# An antibody Fv on the BRCT domain of Mycobacterium leprae DNA ligase

## The starting design and how it sits

The target is the BRCT domain of DNA ligase from Mycobacterium leprae, an enzyme that seals breaks in DNA. The binder is an antibody Fv, a paired heavy and light variable domain. Every structure and every ranking here comes from computation; nothing was measured in a laboratory.

Target sequence: SVLPTCEGLTIVVTGSLAGFSRDDAKEAIVARGGKVAGSVSKKIAYVVVGDLPGYKYDKAVELGVPILNEDGFRLLLEQGPPVQQVVD

Starting design: VH: EVQLQQSGAELVKPGASVKLSCTASGFTDDKFYLHWVKQRPEQGLEWIGRIDTEDMDTKYDPKFQGKATITADTSSNTAYLQLSSLTSEDTAVYYCARSLPMLYWGQGTTLTVSS VL: DIVLTQSQKFMSTSVGDRVSVTCKASQNVNINLAWYQQKPGQSPKALIYSASLRHSGVPDRFTGSGSGTDFTLTISNVQSEDLAEYFCQQLSSGTRTFGGGTKLEIK

The predicted pose of the binder on its target:
Amino acid sequence: SVLPTCEGLTIVVTGSLAGFSRDDAKEAIVARGGKVAGSVSKKIAYVVVGDLPGYKYDKAVELGVPILNEDGFRLLLEQGPPVQQVVD
Amino acid sequence: EVQLQQSGAELVKPGASVKLSCTASGFTDDKFYLHWVKQRPEQGLEWIGRIDTEDMDTKYDPKFQGKATITADTSSNTAYLQLSSLTSEDTAVYYCARSLPMLYWGQGTTLTVSS
Amino acid sequence: DIVLTQSQKFMSTSVGDRVSVTCKASQNVNINLAWYQQKPGQSPKALIYSASLRHSGVPDRFTGSGSGTDFTLTISNVQSEDLAEYFCQQLSSGTRTFGGGTKLEIK
Repeated sequence: SVLPTCEGLTIVVTGSLAGFSRDDAKEAIVARGGKVAGSVSKKIAYVVVGDLPGYKYDKAVELGVPILNEDGFRLLLEQGPPVQQVVD
Repeated sequence: EVQLQQSGAELVKPGASVKLSCTASGFTDDKFYLHWVKQRPEQGLEWIGRIDTEDMDTKYDPKFQGKATITADTSSNTAYLQLSSLTSEDTAVYYCARSLPMLYWGQGTTLTVSS
Repeated sequence: DIVLTQSQKFMSTSVGDRVSVTCKASQNVNINLAWYQQKPGQSPKALIYSASLRHSGVPDRFTGSGSGTDFTLTISNVQSEDLAEYFCQQLSSGTRTFGGGTKLEIK
């Protein structure tokens, strides 16, 4: 079993990842409670960017959606989003 | 096989306006960002602005607000850069480029503003 | 505006060497930084995006690194065809800006 590190997150993957096929990346996200979307909007939690990312990468940059490279994606899958240390 | 073909060199007088074009071929994407970049030897590369062809939204560097107008015609796969109130400072090579980062570049159009 | 500073305007090196071109941003741009190569008389060519990702067809001797404000383009095993000017560009939301460029000469 895997931890639900992507629970409540909608994620877009664009471009080619070295260590994941497109299907592998989708399965990894879904297995951890996340959803995969085909287009970028402000409701997207992260855009994972591989090689030759195209319009989705451009849109993420324009909208200020957080961008992860492959290492960041692996970290997200393992640990979930960074813990925000506010309001103690 | 993908190509951005820019219009030819222009020689214009101060105070005039000019409209440069950039025509795309070989691309399969139906949506894209197209950018215009100015290059002078002493100034390097300067981003002018870009258009998002999904909704024709434009953004400009503040230095080019009021100087530059970017438009696009998707039926002809052509983007345009209009420069108004030309001065000698507008003498430069102008490039169109597509995608972020700017992966595909046109060949450049030389604009000379001279009395 | 975000200012990108390439403090080395000129660099000289030899075939086979390793050279590093630096770029410093005035504000945090996360990994939203690209590198371009421009050979004399040619249009710029994209090398690196997202700070460290090579575009397809770019030799693996070109390596981008850094995040936040300090970025480096490293060229290992320099070749004679690497004679060019190199520019960084920030891609953070809002405006886009280029660094002033670094001209690499090969002895």

Residues are numbered sequentially along each chain. In the modelled complex, the antibody sits over target helix residues Y55 to E62 and the loop before them, G50 to G54. Heavy Y33 packs against target Y55, D58, K59 and E62. Around it lie charged pairs: heavy R50 and K59 and light R96 with target E62, and heavy D52 with target K59. Heavy D52 and E54 also hydrogen-bond to target Y55, on which heavy K31 packs. Heavy L100 rests on target Y57, and its backbone hydrogen-bonds to D58. On the light chain, Y49 packs on target P53 and Y57 and bonds to the backbone of G50, while S50 bonds to Y57.

Each trial is compared with the template, meaning the best-ranked design so far.

## The light-chain framework beside the target loop

Trial 1 makes two replacements, heavy F32L in CDR-H1 and light Y49F. Heavy F32 only grazes target Y55; light Y49 has the packing and hydrogen bond described above. The variant ranks worse, and the template stays. Heavy L32 still grazes Y55, while light F49 packs on target V49 and Y57 but loses P53 and the bond to G50. Phenylalanine has no hydroxyl, which probably explains the missing bond.

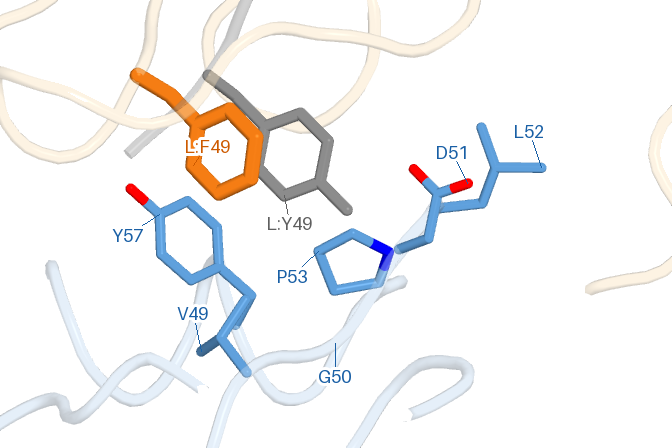
Light Y49F near target V49, G50, D51, L52, P53 and Y57, with the old side chain gray, the new one orange and the target blue. In every panel, a dashed line is a polar contact in that particular model; only those that persist from model to model count as bonds in the text.

Trial 2 returns to the same template with light N32Y, Y49K and S92Y. Light N32 brushes target I67, and S92 has no lasting contact. By the model, this version is less likely to bind and is set aside. Light Y32 gains packing on I67 and a hydrogen bond to the backbone of V65, yet K49 merely skims V49, P53 and Y57. Lysine has no aromatic ring to lay against them, a likely cost that the gains do not offset.

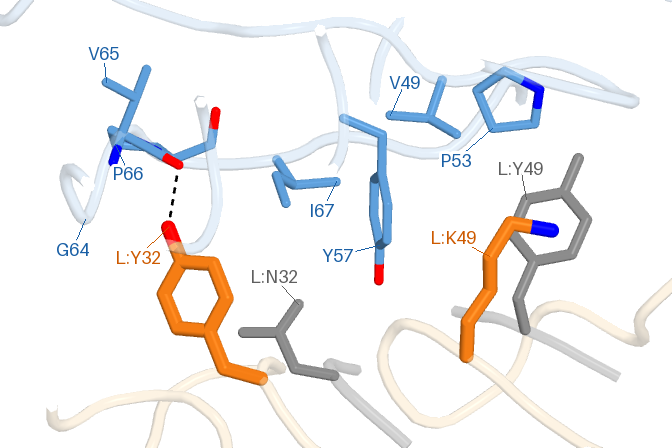
Light Y49K and N32Y near target V49, P53, Y57, G64, V65, P66 and I67.

## The heavy-chain center, CDR-H1 and CDR-H3

Trial 3 combines heavy Y33Q, S99G and L103F. Y33 covers four helix residues, S99 lightly touches target D58, and L103 reaches nothing on the target. The result ranks worse, so the template is unchanged. The model cannot settle on a placement for the variant, leaving no new contacts to read. Losing the aromatic ring at 33 is a plausible cause, though three changes came together.

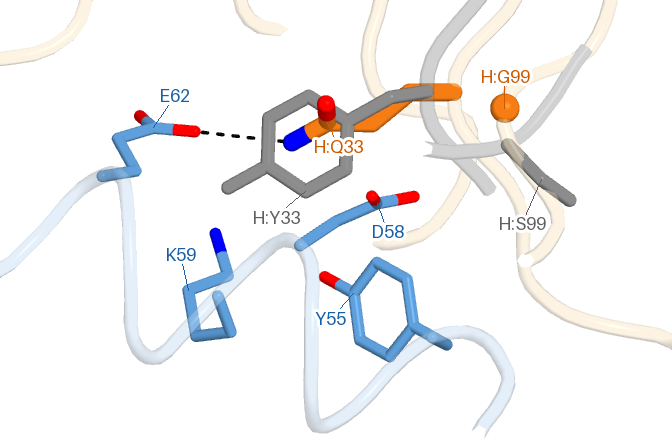
Heavy Y33Q and S99G near target Y55, D58, K59 and E62.

Trial 4 pairs heavy S99V with light S92L. In the template, S99 grazes D58 and S92 is free of the target. The pair is a step down in the ranking and is not kept. Heavy V99 now grazes target G54 instead of D58, and light L92 brushes V61. Contacts this faint do not really explain the drop.

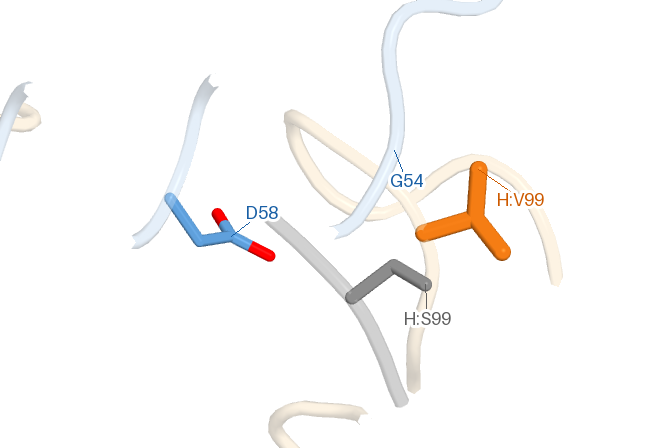
Heavy S99V near target G54 and D58.

Trial 5 brings heavy L100Y and P101G, with light L91S. Heavy L100 packs on target Y57 and P101 skims it; light L91 brushes Y57 and V61. This one ranks better and becomes the new template. Heavy Y100 packs on L52, P53 and Y57 and keeps its backbone bond to D58, while G101 adds a backbone bond to D58 of its own. Light S91 still brushes V61. The larger aromatic side chain at 100 probably helps by covering more of the loop, but the three replacements are not separated.

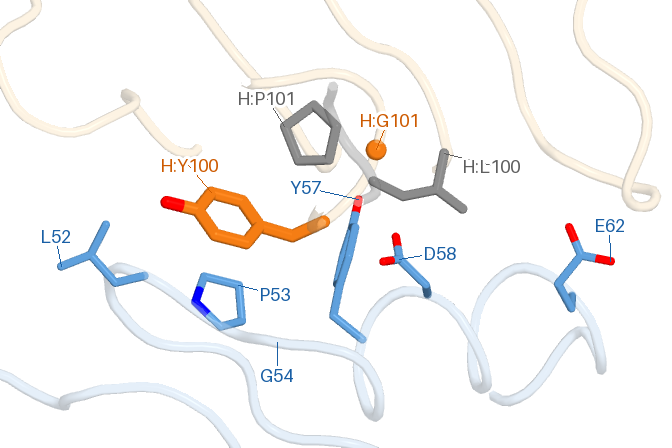
Heavy L100Y and P101G near target L52, P53, G54, Y57, D58 and E62.

Trial 6 tests heavy Y33R and S99T with light S50K. Y33 holds its four helix contacts, S99 touches D58 lightly, and light S50 hydrogen-bonds to Y57. The ranking falls far below the template, which stands. No reliable placement emerges. Arginine, like glutamine before it, lacks the ring of Y33, which may be part of the trouble.

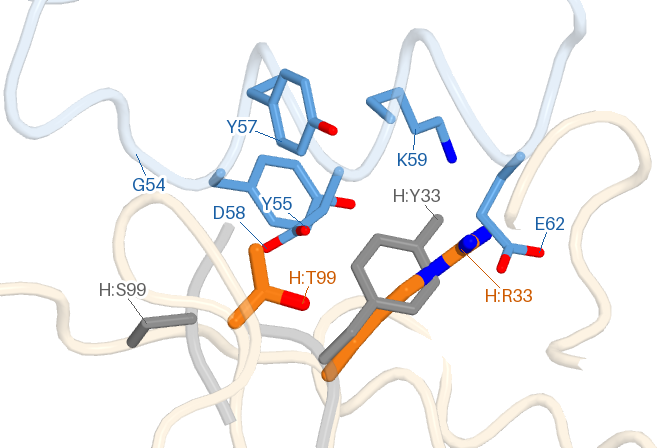
Heavy Y33R and S99T near target G54, Y55, Y57, D58, K59 and E62, with the variant laid onto the earlier design's pose.

Trial 7 applies heavy Y33F and G101H with light Y49R. The template residues are the four-contact tyrosine, the glycine bonded to D58, and the tyrosine on V49, P53, Y57 and G50. The model rates the combination less likely to bind, and it is dropped. Heavy F33 keeps all four contacts, and H101 keeps its backbone bond while packing on Y57 and V61. Light R49, however, retains only Y57. That loss of packing is the clearest suspect, though not an isolated one.

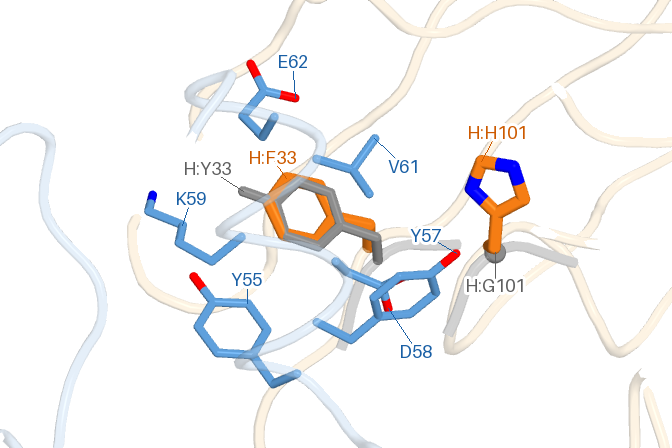
Heavy Y33F and G101H near target Y55, Y57, D58, K59, V61 and E62.

## The CDR-H3 tip and its surroundings

Trial 8 changes heavy Y100Q and light S52A. Heavy Y100 spans L52, P53 and Y57 with its backbone bonded to D58; light S52 only brushes N69. The variant ranks worse and the template holds. Heavy Q100 skims P53 and D58, and light A52 touches nothing lasting. Heavy S99 gains a bond to D58, but light Y49 no longer packs on Y57 and light R96 loses its salt bridge with E62. Glutamine's lack of an aromatic ring likely weakens the grip on the loop.

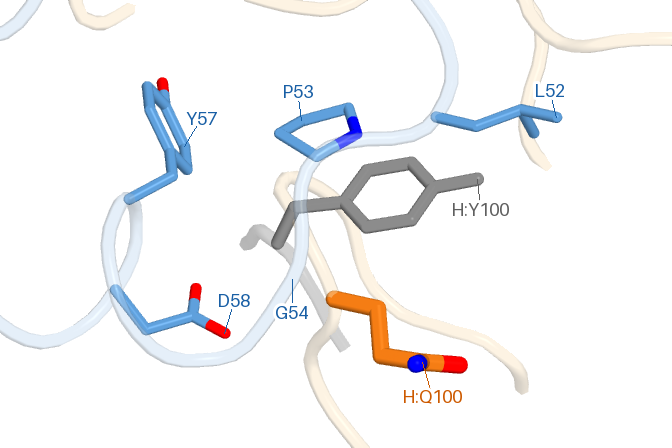
Heavy Y100Q near target L52, P53, G54, Y57 and D58.

Trial 9 sets heavy F32Y and G101P beside light S91A. F32 grazes Y55, G101 bonds to D58 through its backbone, and S91 brushes V61. Again the template wins, with the variant ranking worse. Positions 32 and 91 keep their faint touches, but P101 has no steady contact, Y100 lets go of L52 and P53, and light Y49 loses Y57. Proline's stiffer backbone may disturb this stretch.

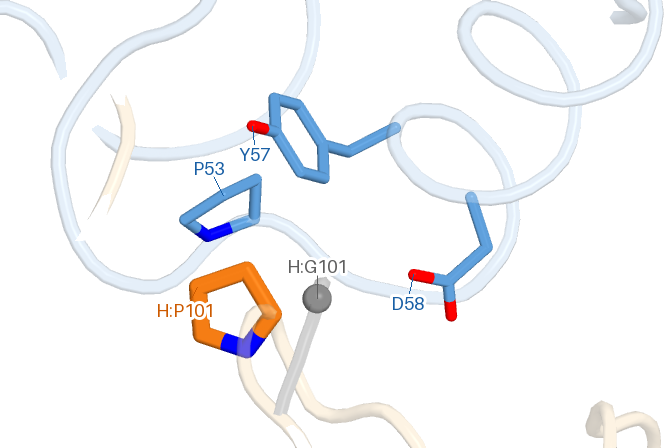
Heavy G101P near target P53, Y57 and D58.

Trial 10 turns to heavy Y33V and D52W, plus light S52L. Besides Y33, this removes D52, which bonds to and packs on Y55 and pairs with K59. The variant ranks far worse and goes no further. Its placement is too uncertain to yield contacts. Tryptophan cannot supply the negative charge that faces K59, and valine has no ring; either may contribute.

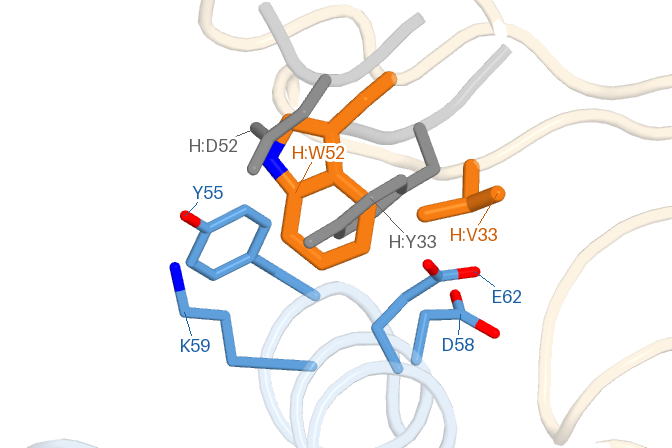
Heavy D52W and Y33V near target Y55, D58, K59 and E62.

Trial 11 is a single replacement, heavy L103Q, at a position with no steady target contact. It ranks better and is carried forward as the template. Q103 does not touch the target either, so the gain belongs to this change but the contacts do not explain it.

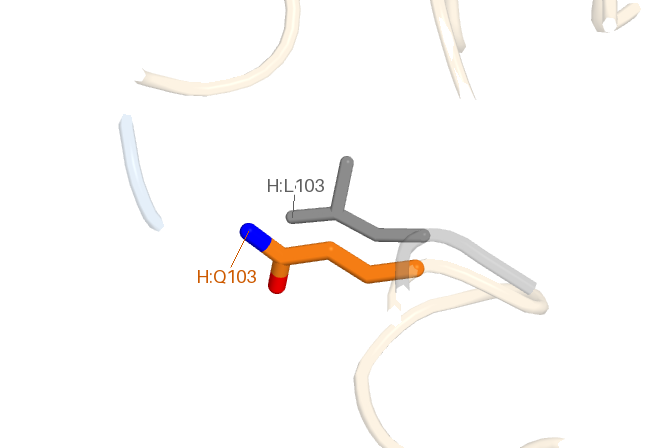
Heavy L103Q, with no target residue close enough to be drawn.

Trial 12 is also single: heavy G101L, replacing the glycine whose backbone bonds to D58. Predicted binding ranks far worse, and the template remains. The model finds no dependable pose. Leucine's added bulk may be unwelcome here, although H101 was placed with confidence in other company, so size alone may not be the whole story.

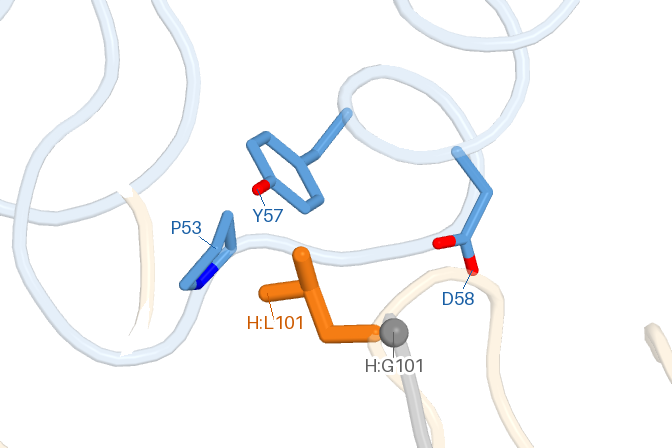
Heavy G101L near target P53, Y57 and D58, with the variant laid onto the earlier design's pose.

## The charged ring and the aromatic pair

Trial 13 joins heavy R50Y and G101A with light G94R. R50 packs on E62 and forms a salt bridge with it, G101 bonds to D58, and light G94 brushes V61 and E62. The variant lands far below the template and is discarded, without a trustworthy placement. Tyrosine lacks the positive charge that answers E62, a probable part of the loss.

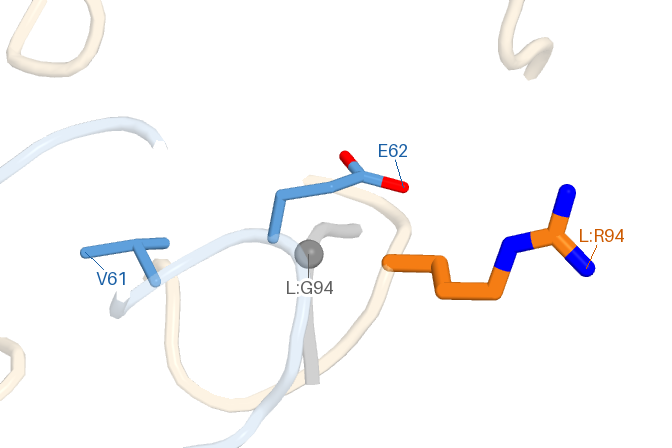
Light G94R near target V61 and E62, with the variant laid onto the earlier design's pose.

Trial 14 introduces heavy F32R and Y100G. F32 grazes Y55, while Y100 packs on L52, P53, G54 and Y57. The outcome is far worse, and the template is retained. R32 now packs on Y55 and Y33 gains a hydrogen bond to E62, but G100 offers only a backbone bond to D58. K31 leaves Y55, Y33 leaves K59, and D52 drops its bond to Y55. Glycine has no side chain to cover the loop, the likeliest cause.

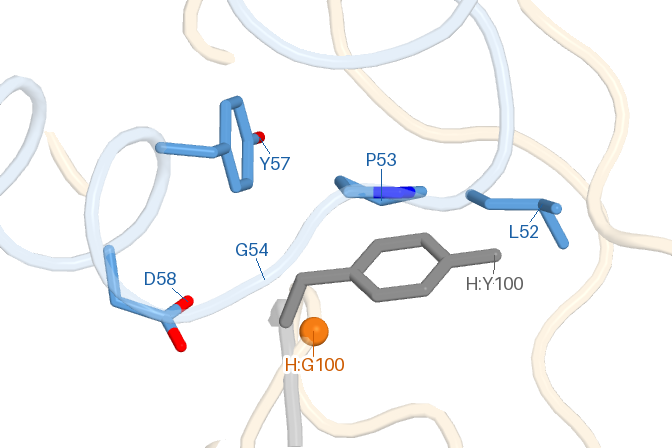
Heavy Y100G near target L52, P53, G54, Y57 and D58.

Trial 15 replaces both heavy-chain aromatics, with Y33A and Y100F. Between them they cover the helix and the loop. The model ranks the pair far worse, so neither is adopted. F100 still packs on P53, G54 and Y57, but A33 just skims D58. Light Y49 gains V49 while light S50 loses its bond to Y57. The small alanine probably leaves the helix poorly covered.

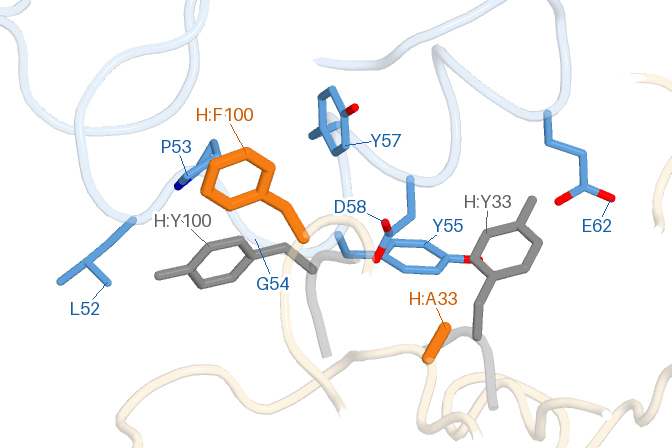
Heavy Y100F and Y33A near target L52, P53, G54, Y55, Y57, D58 and E62.

Trial 16 makes heavy D29E and light S92R, both at positions without steady target contact. The pair ranks better and becomes the template. Neither new residue settles on the target, so the contacts give no reason, and the two effects cannot be separated.

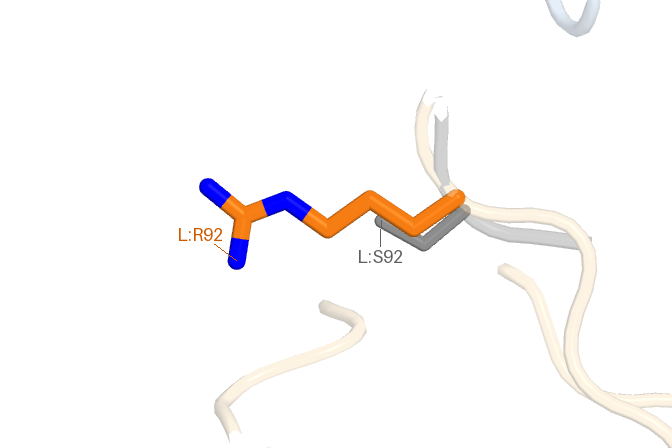
Light S92R, with no target residue close enough to be drawn.

Trial 17 alters heavy Y33D, R50N and Y100F, touching the helix, the E62 salt bridge and the loop at once. It ranks far worse, and the template survives. No pose can be trusted. Charge offers one likely reason: D33 would bring a negative group near D58 and E62, just as R50's positive one disappears.

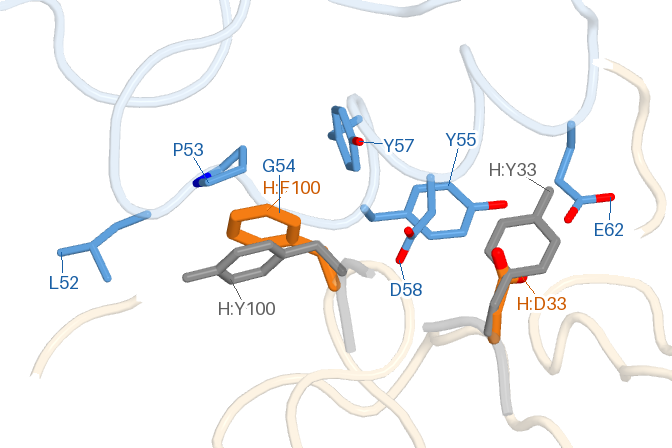
Heavy Y33D and Y100F near target L52, P53, G54, Y55, Y57, D58 and E62, with the variant laid onto the earlier design's pose.

## The light-chain edge

Trial 18 replaces light Y49H and S52R. Y49 packs on P53 and Y57 and bonds to the backbone of G50; S52 brushes N69. The variant ranks worse and is not carried forward. The whole pose shifts: H49 packs on and bonds to Y57 but loses P53 and G50, and R52 skims V86 and D88. Light L53 gains N69, while heavy R50 no longer packs on E62, heavy Y100 loses L52 and light I31 loses I67. Histidine's smaller ring may cover the loop less well.

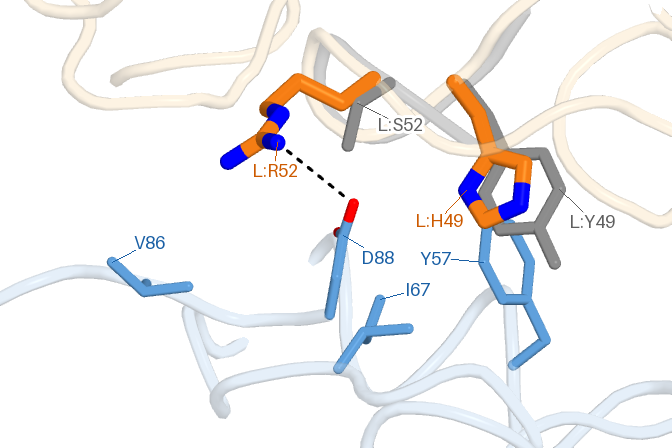
Light Y49H and S52R near target Y57, I67, V86 and D88, with the old binder laid onto the new pose.

## The best design and what this target wants

The best design is the template from trial 16. It carries heavy D29E, L100Y, P101G and L103Q, with light L91S and S92R, and ranks far better than the start.

Best design: VH: EVQLQQSGAELVKPGASVKLSCTASGFTEDKFYLHWVKQRPEQGLEWIGRIDTEDMDTKYDPKFQGKATITADTSSNTAYLQLSSLTSEDTAVYYCARSYGMQYWGQGTTLTVSS VL: DIVLTQSQKFMSTSVGDRVSVTCKASQNVNINLAWYQQKPGQSPKALIYSASLRHSGVPDRFTGSGSGTDFTLTISNVQSEDLAEYFCQQSRSGTRTFGGGTKLEIK

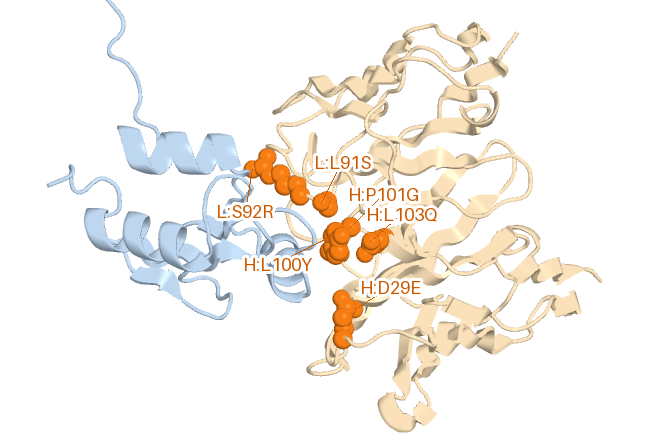
The whole final complex, target pale blue and binder pale orange, with the side chains that differ from the start as orange spheres.

For this site, the predictions favor an aromatic center ringed by matched charges. Heavy 33 wants a tyrosine over the helix: glutamine, arginine, valine, alanine and aspartate all came with losses. Phenylalanine kept the contacts, but its trial also ranked worse, in company with other changes. Heavy 100 favors tyrosine against the L52 to Y57 stretch; glutamine, glycine and phenylalanine appeared only in losing combinations.

Heavy 101 favors glycine. Leucine alone was strongly disfavored, while histidine, proline and alanine failed alongside other replacements. Light 49 also favors tyrosine, which pairs ring packing with a bond to G50; phenylalanine, lysine, arginine and histidine each lost part of that, though never in isolation.

Around this center, it seems prudent to keep positive charge at heavy 50 facing E62 and negative charge at heavy 52 facing K59, though neither was tested alone. Light R96, never replaced, also pairs with E62. Away from the contacts, there is room to improve: glutamine at heavy 103 helped by itself, and glutamate at heavy 29 with arginine at light 92 helped as a pair, for reasons the contacts do not reveal.